# A nanobody against holo-[acyl-carrier-protein] synthase

Our target was holo-[acyl-carrier-protein] synthase from unclassified Enterobacteriaceae, the enzyme that attaches a phosphopantetheine arm to acyl carrier protein. The site was a mostly helical surface, where hydrophobic side chains lay among asparagines and basic residues.

Target sequence: MKIIGIGIDIVEIKRIKKIFYKFKNRFAHKILSINEWNYYIKNNNKHNIYYLAKRFAIKESAVKALHTGFTNGIFFNQFELYSNKNGKPKLKFFNQALNIVNKMQYKNIHISLSDEKKYVCAIVIIEG

Starting nanobody, 112 residues: EVQLVESGGGLVQAGGSLRLSCVASGIIIKNYQLAWYRQPPGNERDWVATIRGGKTVYADSVKGRFTVSRDNAKNTLYLQMNSLEPEDTATYYCWDNQYDIWGQGTLVTVSS

Every structure and every verdict on binding here came from computation, with nothing measured in an experiment. Numbering is sequential along each chain and follows no antibody scheme.

At the start, the nanobody's CDR2 gathered around the target's Ile34, its framework aromatics lay against His29, and its CDR3 reached Arg26, Lys30, Phe75 and Asn77. Each mutant was made from the best design so far, which we'll call the working design, and compared with it.

## CDR3 beside the target's Phe75

The first swap, Q98N in CDR3, was predicted to be advantageous. Gln98 had rested against the target's Phe75. The shorter asparagine kept that contact and added hydrogen bonds to the target's Asn77 and, through its own backbone, Lys30. These apparently outweighed some lost packing between the binder's Lys55 and the target's Asn35. Asn98 joined the working design.

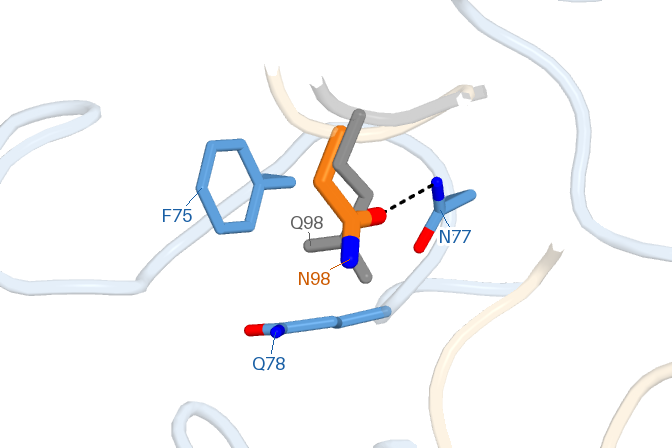
Q98N is shown with the old side chain in gray, the new one in orange, and the target's Phe75, Asn77 and Gln78 in blue. Each close-up shows one of several predicted models, with close polar atoms joined by dashes; a bond that most other predictions lack is treated as absent in the text.

## Around the target's His29, Asn95 and Arg26

T50I, in CDR2, was predicted to be severely damaging. Thr50 had hydrogen-bonded to the target's His29 while touching both His29 and Ile34. With isoleucine, no reliable binding arrangement emerged. The spot probably needed the hydroxyl, lacked room for a larger group, or both.

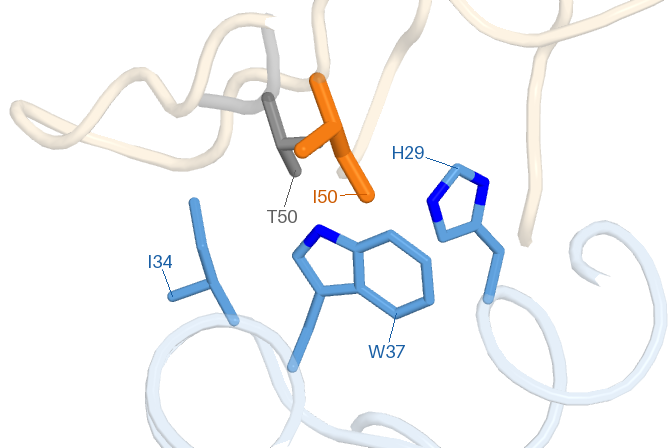
T50I appears beside the target's His29, Ile34 and Trp37.

In CDR1, the prediction for N31Y was also heavily damaging. Asn31 had bonded to the target's Asn95 through its backbone, which tyrosine could in principle do too. Yet the mutant could not be placed with confidence, perhaps because the ring was too bulky.

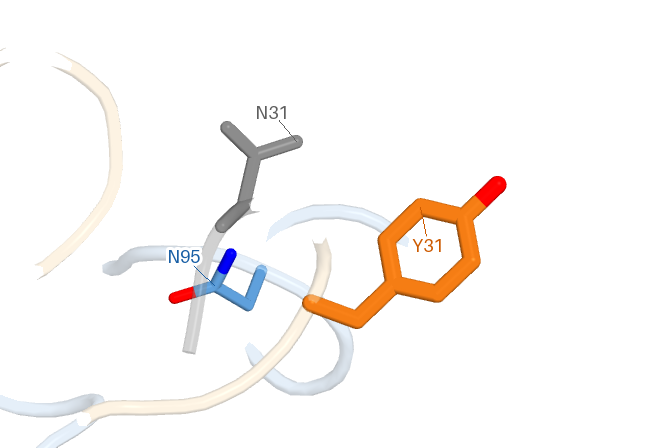
N31Y is drawn with the target's Asn95.

Back in CDR3, D100I was predicted to be very damaging. Asp100 had formed a salt bridge with the target's Arg26, and the isoleucine mutant gave no convincing complex. A greasy side chain presumably made a poor neighbor for this positively charged patch.

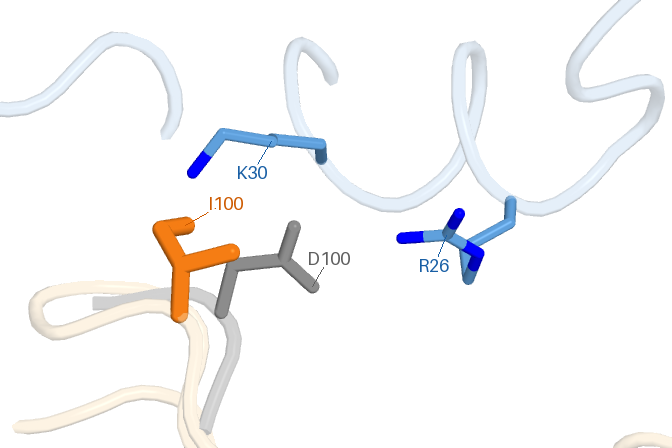
D100I is laid onto the earlier design's pose, next to the target's Arg26 and Lys30.

## CDR2 over the target's Ile34

The T56F mutant was predicted to be damaging. Thr56 had only grazed the target's Ile34, and phenylalanine found no lasting partner. The swap seemingly added hydrophobic surface that the target did nothing to bury.

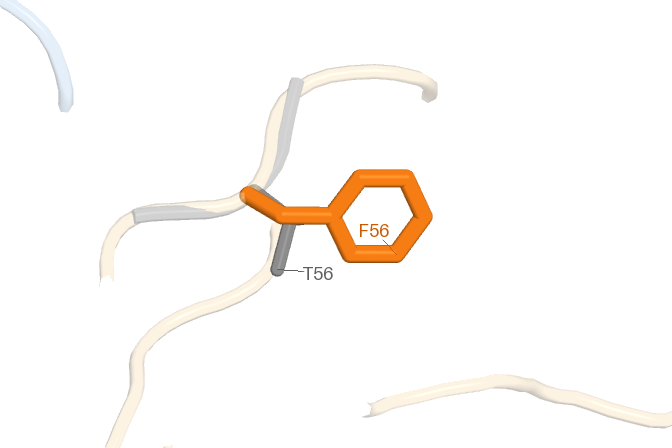
T56F is shown with no target residue close enough to draw.

Next door, V57A was predicted to be strongly damaging. Valine had nestled against the target's Ile34 and Asn38, whereas alanine left the binding geometry uncertain. A lone methyl group was probably too small to fill that space.

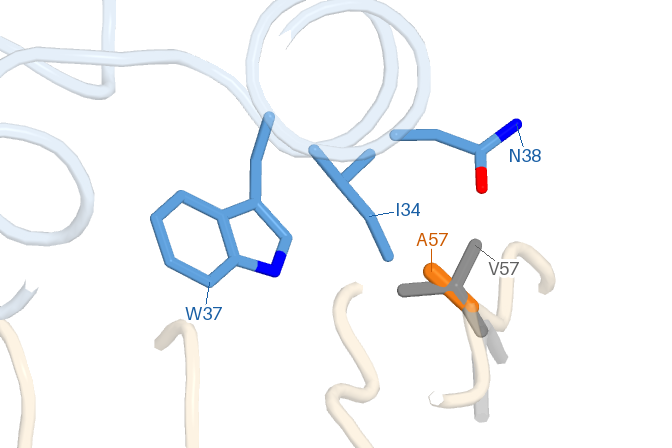
V57A is seen with the target's Ile34, Trp37 and Asn38.

For I51F, the predicted effect was damaging. Both side chains only brushed the target's Ile34, and the losses came elsewhere. The binder's Gln33 gave up its packing on Ile34 and its hydrogen bond to that residue's backbone, while the binder's Arg52 lost a hydrogen bond to the target's Asn77. The larger ring may have displaced its neighbors.

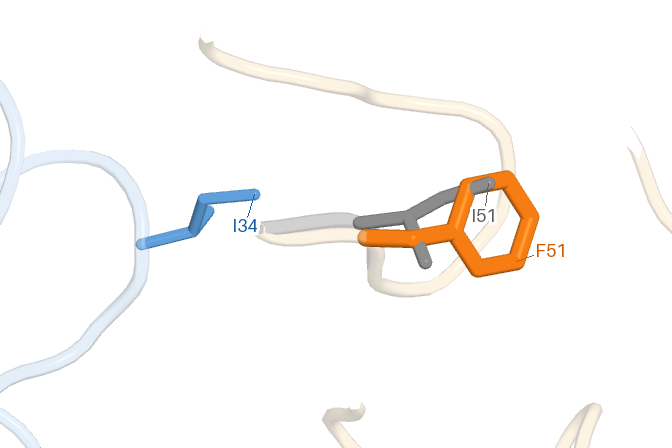
I51F is pictured near the target's Ile34.

## CDR3 and the neighboring CDR1

Y99M, made on a working design that still carried only Q98N, was predicted to be highly damaging. The binder's Tyr99 had leaned on the target's Phe75, and methionine yielded no trustworthy complex. A flexible chain was apparently no substitute for ring against ring.

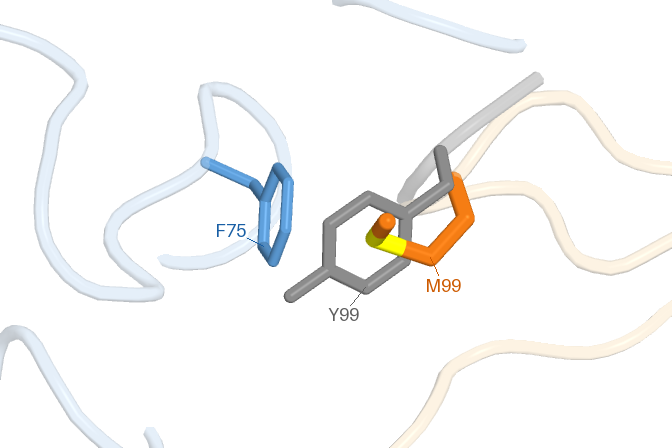
Y99M is shown with the target's Phe75.

The CDR1 swap Y32N was predicted to be strongly advantageous. Neither residue held a steady contact with the target, although the binder's Trp47 gained packing against the target's His29. Removing the ring may have let the nanobody settle better, but the contacts did not explain so large a gain. The working design became Y32N/Q98N.

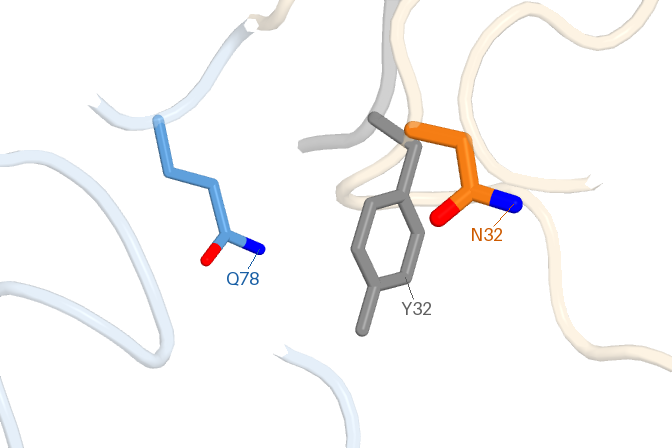
Y32N appears with the target's Gln78.

D100E was predicted to be severely damaging. In this working design, Asp100 lay against the target's Lys30 and formed a salt bridge with it. Glutamate did both as well, but the binder's Trp47 lost its contact with the target's His29. The extra methylene may have shifted the fit, so charge alone seemed insufficient.

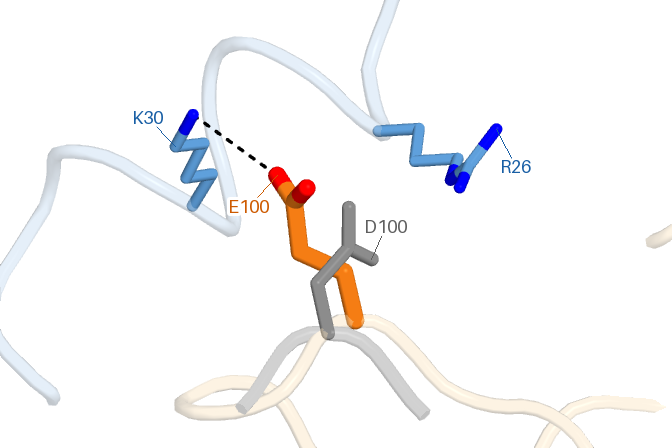
D100E is drawn beside the target's Arg26 and Lys30.

## The target's Asn77, Asn95 and Lys42

In CDR2, R52N was predicted to be advantageous. Arginine had touched the target's Ile34 and Phe94 and hydrogen-bonded to Asn95 and the Asn77 backbone. Asparagine kept only the Ile34 contact. However, the backbones of the binder's Asn31 and Asn98 regained hydrogen bonds to the target's Asn95 and Lys30, respectively, and the binder's Asp60 recovered a salt bridge with the target's Lys42. A smaller residue plausibly let the surrounding surface close up. Asn52 was carried forward.

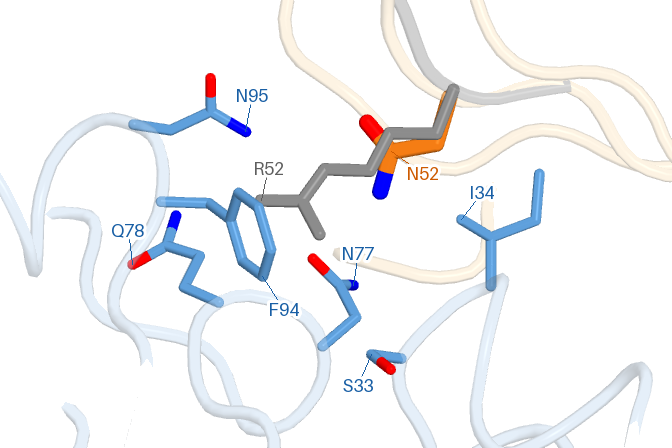
R52N is shown among the target's Ser33, Ile34, Asn77, Gln78, Phe94 and Asn95.

The N98E mutant was predicted to be damaging. Glutamate still reached the target's Phe75 and Asn77, but its backbone no longer bonded to Lys30. Although the binder's Asn97 gained a bond to the Lys30 backbone, its Gln33, Asp60 and Tyr99 lost contacts with the target's Ile34, Lys42 and Phe75, respectively. Since glutamine had also trailed asparagine here, length was a likely culprit.

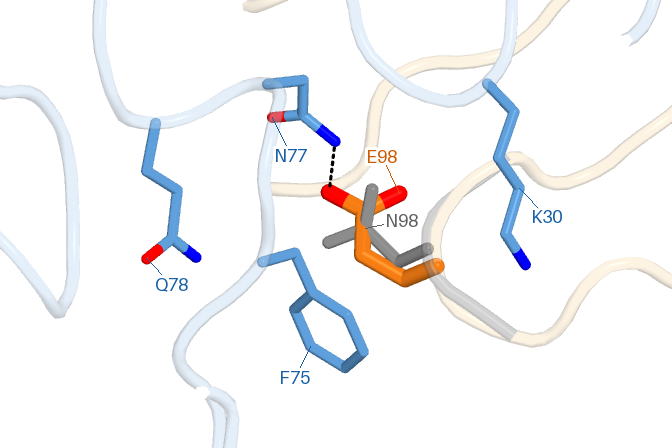
N98E is seen with the target's Lys30, Phe75, Asn77 and Gln78.

Y58F, in CDR2, was predicted to be tolerated, with essentially no change. Either residue bonded to the target's Lys42 through its backbone, so the hydroxyl seemed dispensable. The working design kept tyrosine.

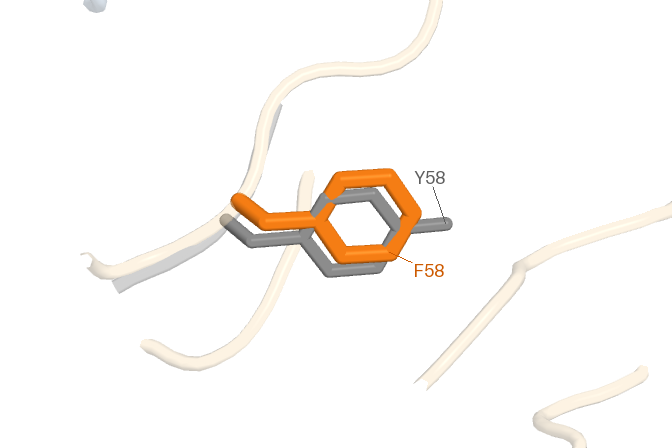
Y58F is pictured with no target residue near enough to include.

The prediction for N52D was likewise neutral. Aspartate stayed against the target's Ile34 and added a hydrogen bond to Asn95. Meanwhile, the binder's Gln33 traded its Ile34 contacts for a hydrogen bond to the target's His29. Gains and losses apparently canceled, and Asn52 stayed.

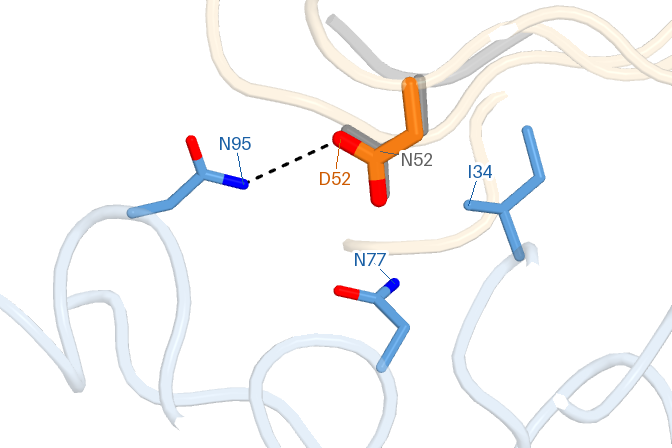
N52D appears with the target's Ile34, Asn77 and Asn95.

N31A was predicted to be tolerated, without gain, and was not adopted. Alanine preserved the backbone hydrogen bond to the target's Asn95. That suggested tyrosine's earlier trouble had come from its bulk more than from losing the amide.

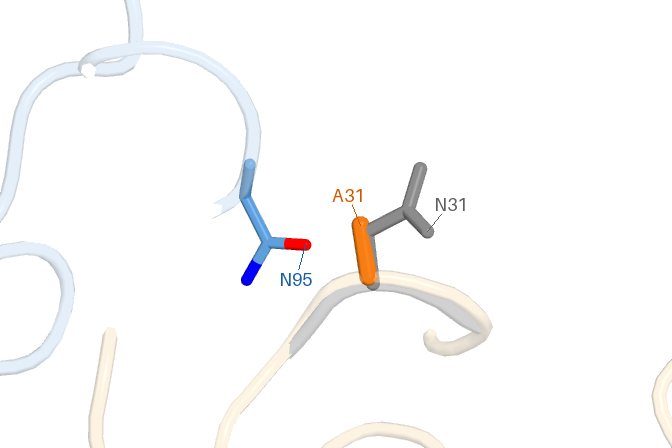
N31A is drawn next to the target's Asn95.

In CDR3, N97E was predicted to be very damaging. Asn97 had hydrogen-bonded to the target's His29 backbone, to Asn77 and, through its own backbone, to Lys30. Glutamate engaged only His29. The binder's Asp100 regained its packing and salt bridge with Lys30, but its Asn98 lost the bond to that lysine and its Asp60 lost the bridge to the target's Lys42. Glutamate is longer and its side chain cannot donate hydrogen bonds, which probably unraveled this network.

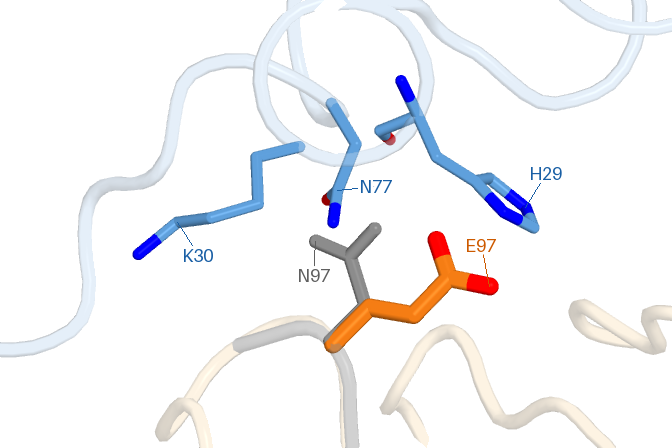
N97E is shown with the target's His29, Lys30 and Asn77.

## The whole interface

The best design was Y32N/R52N/Q98N, with a confidently modeled interface and predicted binding far better than at the start.

Its sequence: EVQLVESGGGLVQAGGSLRLSCVASGIIIKNNQLAWYRQPPGNERDWVATINGGKTVYADSVKGRFTVSRDNAKNTLYLQMNSLEPEDTATYYCWDNNYDIWGQGTLVTVSS

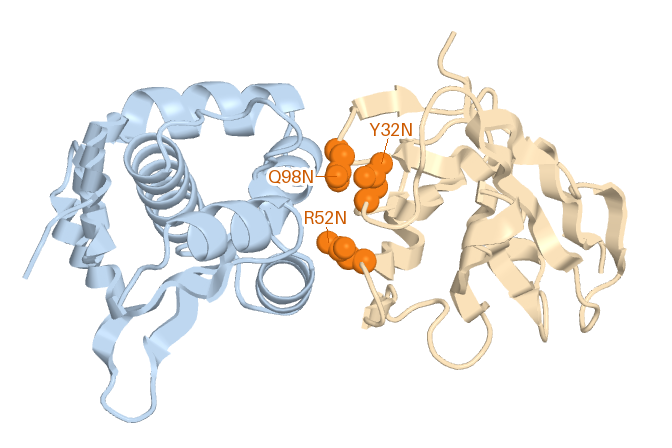
The whole final complex shows the target in pale blue and the binder in pale orange, with the side chains of Y32N/R52N/Q98N as orange spheres.

So what did this target want? The predictions favored a close fit around its His29 and Ile34, supplied by the binder's small, polar Thr50 and branched Val57. The binder's Gln33, Tyr37, Trp47 and Trp95 also lined the site, and its Asp60 paired with the target's Lys42, though none of these was varied.

In CDR3, the predictions favored short amides at 97 and 98, facing the target's Lys30 and Asn77, and an aromatic ring at 99 against Phe75. They preferred aspartate at 100, even though it held no steady contact in the final model. Elsewhere in the binder, they favored asparagine over tyrosine at 32, a short polar residue at 52 and a small one at 31.

They disfavored new aromatic bulk at binder positions 31, 51 and 56, isoleucine at 50 or 100, trimming Val57, and glutamate at 97, 98 or 100, however inviting the target's nearby positive charges looked.